A binder at this site on bacterial dihydrofolate reductase has to cover leucine and aromatic side chains while also accommodating the lysines, arginines and small polar groups around them. Much of this mixed surface lies on loops, where exposed backbone offers further hydrogen-bonding partners.

Target sequence: MVSIIVAVAENGVIGDKNTLLWHISEDLKHFKAVTTGHPVIMGRKTYESLGRPLPNRTNVVITRQQAEIAGCTVAHSLGEALALFPGDDEVFVIGGAQIYAQALPLADRFYLTRVFRAYEGDTHFPEWDEAQWRLLSSESFASGANYPYPFAFETYERRRN

Starting binder sequence: SKEYAKELRKLMKRLVKEVGFDEDEENELFDLADKAADALLDYYEENGDAPEDEGDPNWREYEKYFNKFYRLMVLFSPPGEDPVGELREFLR

Co-folded model of the target and the binder:
Amino acid sequence: MVSIIVAVAENGVIGDKNTLLWHISEDLKHFKAVTTGHPVIMGRKTYESLGRPLPNRTNVVITRQQAEIAGCTVAHSLGEALALFPGDDEVFVIGGAQIYAQALPLADRFYLTRVFRAYEGDTHFPEWDEAQWRLLSSESFASGANYPYPFAFETYERRRN
Amino acid sequence: SKEYAKELRKLMKRLVKEVGFDEDEENELFDLADKAADALLDYYEENGDAPEDEGDPNWREYEKYFNKFYRLMVLFSPPGEDPVGELREFLR
């Protein structure tokens, strides 16, 4: 099963110059809870922003470079990365934008954090057709003491053929 | 204020020490804390206070390093800890 996990601003922004534009503790904890114990697949730039493998997860980094990355499995394409996990295991694509764009046609599940604030940034989540996806769950949070704007955790599954 | 930026630097570095990261993690987090605080000090020296417009490129330099620091503190800290709780209170 191929899953995408991403936090997206109201205007579609997910980052600027390879950096995350917000710091929502609840979203970071949500990401950690959802992905722990599962393989994670990322592009080289996303790995560089982390600087080391995420703990308690198999880390796969997609790069064209012929280099080893300590604590990670290196793949040269999304197809190669996905082929490492042929069973029913849930595998998470965690970015960046180009890897998200390649994964969207293949993904079975979509874990979306909606951040209800617009941000200026150079990196956007790719266009996706909401009609192809069924909302499984939604949990909304009002702005409050811990952050100044509302957000929601949404889980989607792909509608069958 | 410059005092705010200096206090933020001290708080960020103290929190890194309290978590107890390995040497490489600690050094990276200290570097991010220094870069964030330096960017914030530079901004306050030129502008006096935080921007009214969130699109300011010089404020984005601060946000770049600060947001990375914050994310790494949460993602790589041990379970059951809130490594950024005091930081959230300071930012209010």

All structures here are predicted, and every outcome comes from scoring their interfaces by computation, not from measurement.

The 92-residue minibinder meets the target mainly through helix 3. Along that helix, Asn67, Lys68, Tyr70 and Arg71 form hydrogen bonds, while Leu72, Val74, Leu75 and Phe76 supply nonpolar contact. The binder's Asp22, Glu54 and Arg60 add salt bridges. Every replacement below is in the binder, and each mutant is compared with the parent sequence, meaning the best design up to that point.

Leu75Ile, in helix 3, ranks lower than the parent sequence. The leucine rests against the target's Phe31 and Leu54, whereas the mutant cannot be placed reliably on the target. Isoleucine is similarly hydrophobic but branches closer to the backbone, so it may fall short of this patch or sit less comfortably in the helix.

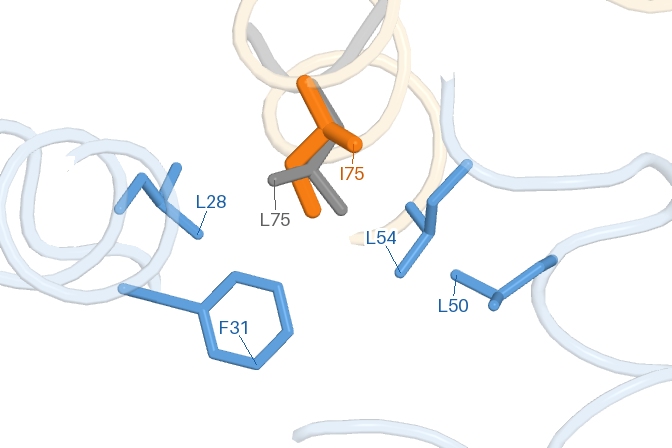
Leu75Ile beside the target's Leu28, Phe31, Leu50 and Leu54, with the old side chain in gray, the new one in orange and target residues in blue. Here and below, any dashes link polar atoms that lie close in one sampled model; some don't hold up in repeat predictions, and the text doesn't count them.

The mutant combining Phe76Tyr in helix 3 with Arg92Ala at the C terminus is predicted to bind more weakly. In the parent sequence, Phe76 lies along the target's Arg52, Pro53, Leu54 and Pro55, and Arg92 has no consistent partner. The mutant yields no dependable arrangement of the complex. An added hydroxyl may suit that proline-rich stretch poorly, but the effects of the two replacements cannot be separated.

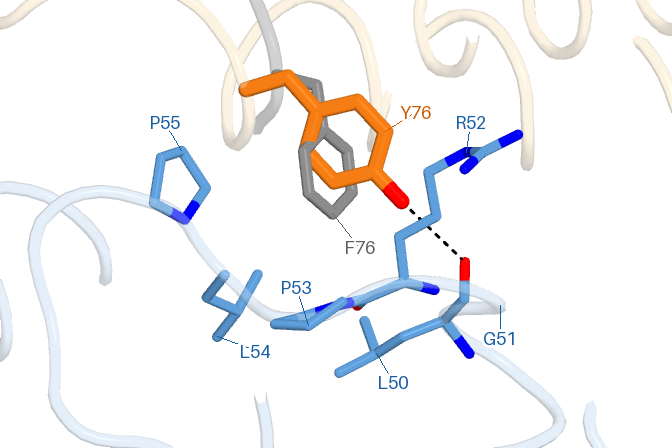
Phe76Tyr and the target segment from Leu50 to Pro55.

Tyr70Asn, in helix 3, leaves the ranking about where it was. Asparagine keeps the hydrogen bond to the target's Ser25 but gives up the ring's contact with His23 and Leu28. Elsewhere, the binder loses contacts with target Thr19, Leu20 and His23 and gains others with Leu28, Lys29 and Lys32. These shifts may offset one another, and the parent sequence keeps its tyrosine.

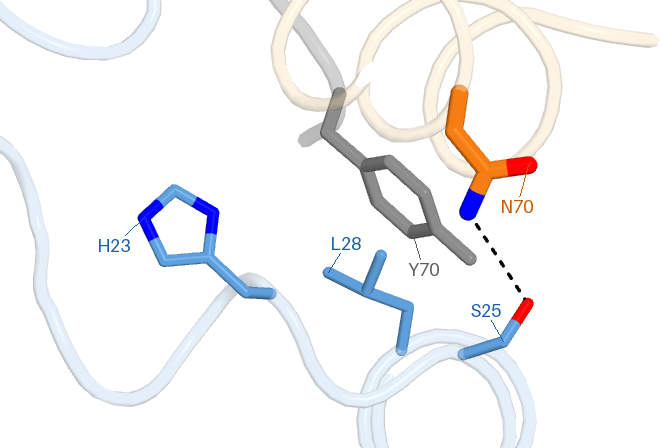
Tyr70Asn with the target's His23, Ser25 and Leu28.

With Phe76Val, the predicted effect is negative. The model is too uncertain to show what valine touches. A short, branched side chain probably cannot cover the target's Arg52 to Pro55 loop as the phenyl ring does, and because this replacement stands alone, it is direct evidence for keeping Phe76.

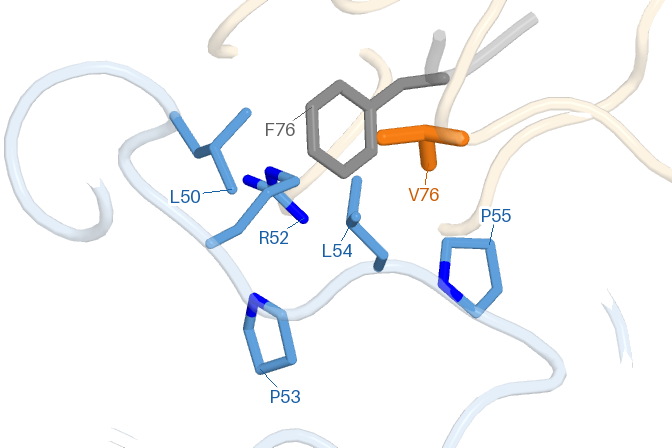
Phe76Val next to the target's Leu50 and its Arg52 to Pro55 loop.

Leu72Tyr, also in helix 3, comes out roughly level with the parent sequence. Leucine touches the target's Leu50, while tyrosine instead lies against Arg52 and hydrogen-bonds to it. Earlier in the helix, the binder's Lys64, Phe66 and Asn67 lose contacts, although the backbone of Pro78 gains a bond to target Lys32. This looks like an even trade, and it is not carried forward.

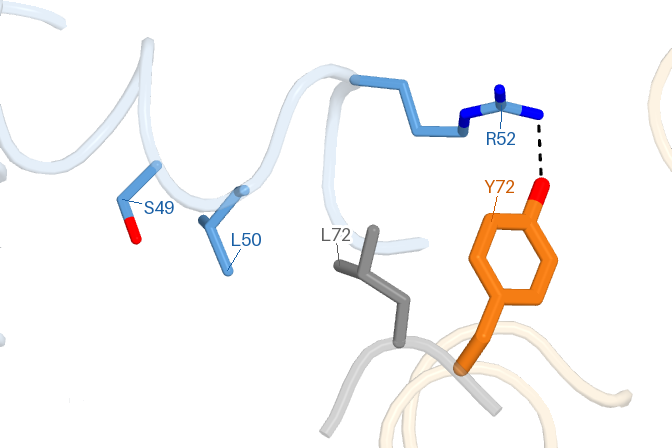
Leu72Tyr near the target's Ser49, Leu50 and Arg52.

The helix 3 replacement Lys68Arg makes no appreciable difference by the score. Lysine contacts the target's Ser49 and hydrogen-bonds to its backbone. Arginine could in principle do the same, but the mutant's placement is uncertain, so the tie does not establish that the bond survives. Lys68 stays.

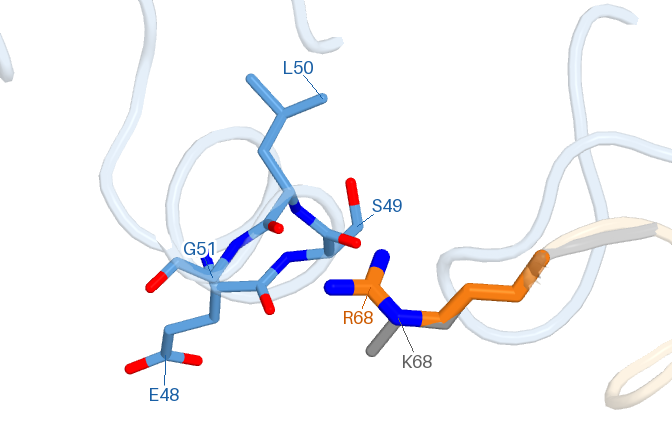
Lys68Arg, with the mutant laid onto the earlier design's pose, beside target residues Glu48 to Gly51.

Arg88Asp, in helix 4, is predicted to bind far more tightly. Arginine only grazes the target's Ser25 and Asn146, whereas aspartate forms a salt bridge with Lys29. Reversing the charge plausibly turns repulsion near that lysine into attraction. The binder's Val74 and Leu75 also gain contact with target Lys29 and Leu28, respectively, while some other interactions lapse, including the bridge from binder Glu54 to target Arg117. This mutant becomes the parent sequence.

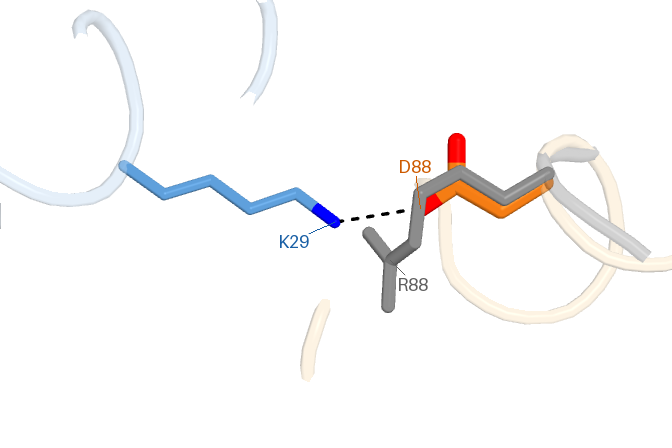
Arg88Asp and the target's Lys29, with the old binder laid onto the new pose.

Phe66Leu, in helix 3, ranks higher. Phenylalanine has no persistent target contact in the current parent sequence, but leucine settles against the target's His23. Salt bridges from the binder's Glu54 and Arg60 to target Arg117 and Glu120 appear as well, though one between binder Glu25 and target Arg52 is lost. The smaller side chain may let this part of the helix seat better. Leu66 is carried forward with Asp88.

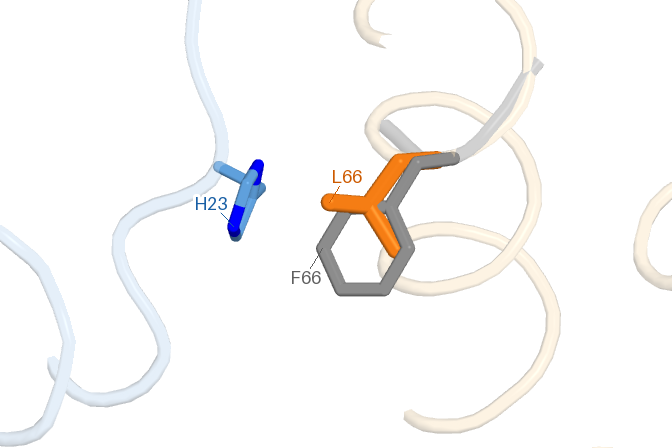
Phe66Leu at the target's His23, with the old binder laid onto the new pose.

Asp88Ala comes out far behind in the prediction. With Leu66 present, the binder's Asp88 is modelled hydrogen-bonding to the target's Ser25 and Asn146 and touching Ala145, rather than pairing with Lys29. Alanine retains only a glancing contact with Ala145, and binder Asn67 loses its bond to the backbone of target Leu20. The earlier gain therefore seems to depend on what the carboxylate provides, beyond the removal of arginine.

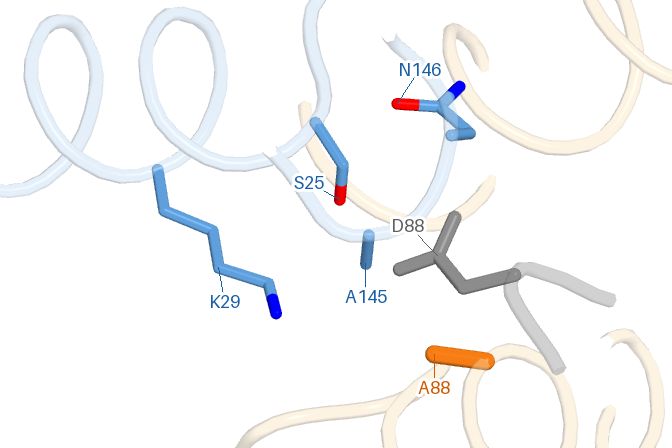
Asp88Ala among the target's Ser25, Lys29, Ala145 and Asn146.

Together, Glu25Phe in helix 2 and Leu75Tyr in helix 3 give a mutant that is superior by the score. Phe25 lies against the target's Arg52, as the glutamate does. Tyr75 keeps the leucine's contacts with target Phe31 and Leu54 and extends to Leu28 and Leu50. Meanwhile, Arg52 switches its salt bridge from the binder's Glu28 to Asp22. Fuller coverage of the hydrophobic patch is a reasonable explanation, consistent with the poor showing of isoleucine at position 75, but neither replacement is tested alone. Both enter the parent sequence.

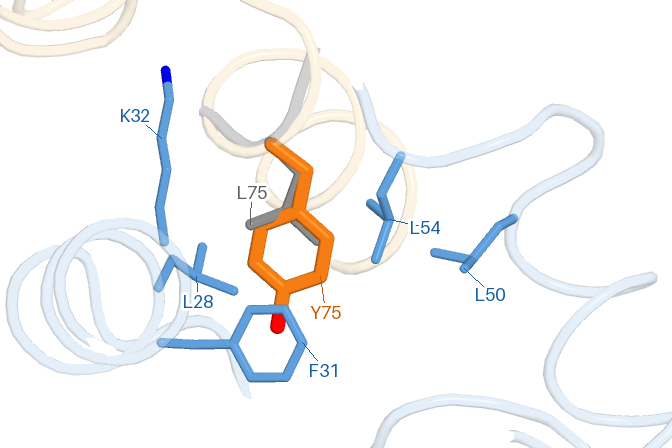
Leu75Tyr with the target's Leu28, Phe31, Lys32, Leu50 and Leu54.

Pairing Val74Ile in helix 3 with Asp88Tyr lowers the ranking. Isoleucine preserves the valine's contacts with target Leu28, Lys29 and Lys32 and adds Ser25. Tyr88 still hydrogen-bonds to target Ser25 and touches Ala145 and Asn146, but no longer bonds to Asn146. The binder's Tyr70 also loses its bond to that asparagine, along with its contact with target Leu28. Added bulk may disrupt a polar network that suits aspartate, though either replacement could be responsible.

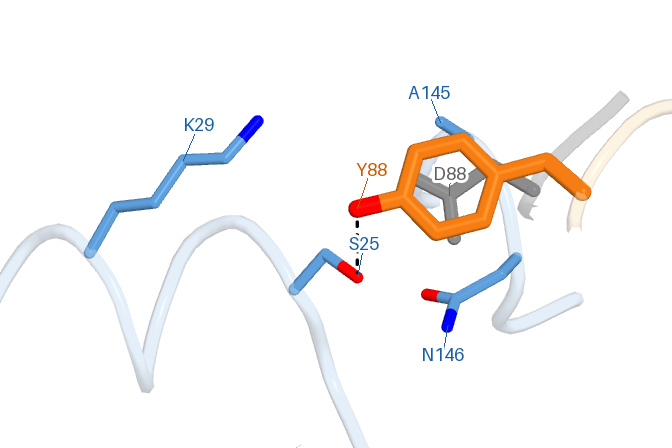
Asp88Tyr beside the target's Ser25, Lys29, Ala145 and Asn146.

For Leu91Phe, in helix 4, the predicted effect is neutral. Leucine only brushes the target's His23 and Asn146, and phenylalanine finds no lasting partner. The hydrogen bond from binder Arg92 to the backbone of target Ala145 disappears without evident cost. The position appears peripheral, and leucine is retained.

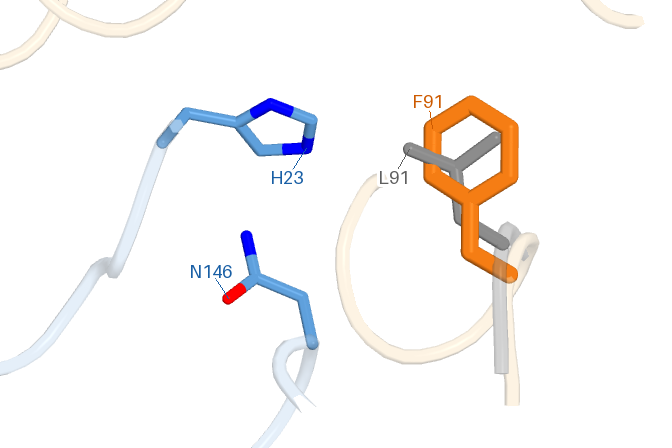
Leu91Phe with the target's His23 and Asn146.

The mutant carrying Asn67Ile in helix 3 and Asp82Glu in the following loop is inferior by the score. Asn67 hydrogen-bonds to the target's His23 and Leu20 backbone while nestling against Leu20 and Trp22. Isoleucine, whose side chain cannot form such bonds, merely touches His23. The longer acid at binder position 82 moves its salt bridge from target Lys29 to Lys32, and binder Arg60 loses its bridge to target Glu120. The missing hydrogen bonds are a plausible cause, but their share of the loss is not isolated.

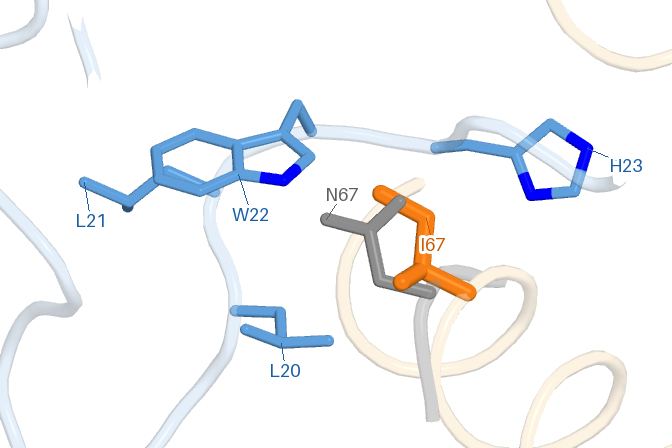
Asn67Ile alongside the target's Leu20, Leu21, Trp22 and His23.

Asp22Val, in the loop before helix 2, is predicted to bind about as tightly as the parent sequence. Valine gives up the salt bridge to the target's Arg52 and scarcely reaches that residue. The binder's nearby Asp24 takes over the pairing, which probably compensates. The replacement is not adopted.

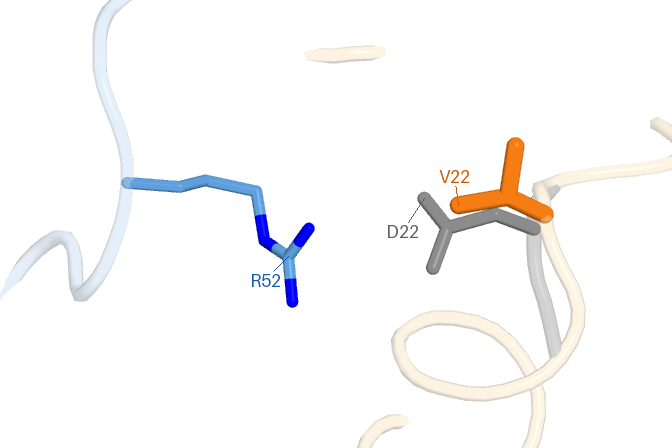
Asp22Val and the target's Arg52.

Arg71Met, in helix 3, comes out neither clearly ahead nor behind. Methionine loses the arginine's hydrogen bonds to the target's Ser49, keeps its contacts with Leu20 and Leu28, and adds Leu50, which the binder's Leu72 no longer touches. This suggests that a long side chain with nonpolar reach can serve here without a charge. The parent sequence keeps Arg71.

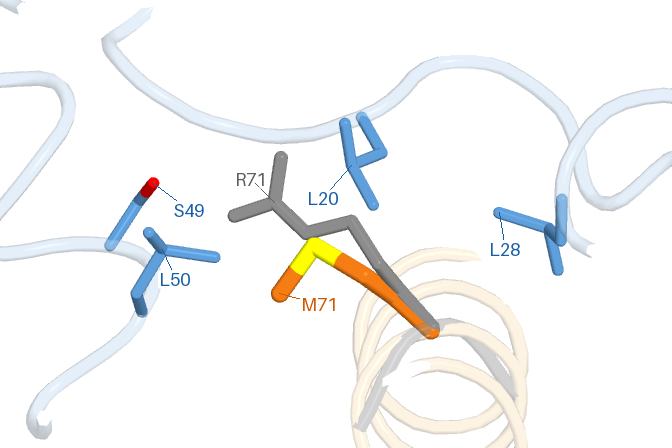
Arg71Met among the target's Leu20, Leu28, Ser49 and Leu50.

The best design overall carries Glu25Phe, Phe66Leu, Leu75Tyr and Arg88Asp. It ranks far higher than the starting binder, and its interface is predicted with confidence.

Final binder sequence: SKEYAKELRKLMKRLVKEVGFDEDFENELFDLADKAADALLDYYEENGDAPEDEGDPNWREYEKYLNKFYRLMVYFSPPGEDPVGELDEFLR

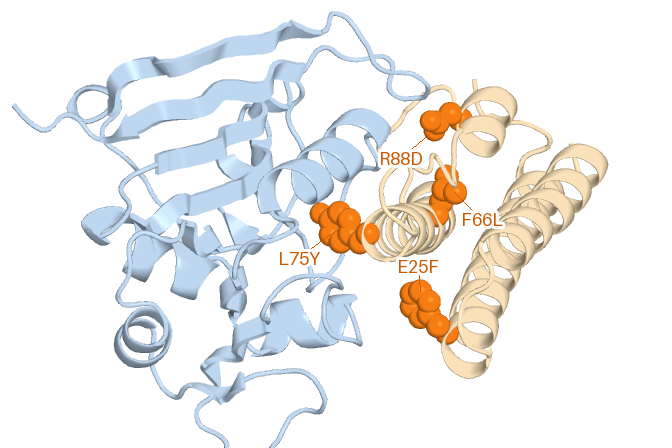
The whole final complex, with the target in pale blue, the binder in pale orange and the side chains that differ from the start as orange spheres.

Against this target, the predictions favor a helix that presents large hydrophobic side chains, supported by well-placed polar groups. Binder position 76 is best served by phenylalanine against the target's Arg52 to Pro55 loop. Position 75 needs to reach the patch formed by target Leu28, Phe31, Leu50 and Leu54, and tyrosine does so in the best design, although its benefit is seen only together with Phe25. At position 66, leucine is preferred to phenylalanine beside target His23.

The clearest polar preference is for aspartate at binder position 88, near the target's Ser25, Lys29 and Asn146. Keeping the binder's Asn67 for its hydrogen bonds and Asp82 for its salt bridge is also favored, on evidence from changing them together. Binder positions 22, 70, 71, 72 and 91 tolerate the replacements tried, as does 68 with less certainty. The predictions argue against arginine or alanine at 88, isoleucine at 75 and valine at 76, and against the combinations Phe76Tyr with Arg92Ala, Val74Ile with Asp88Tyr, and Asn67Ile with Asp82Glu.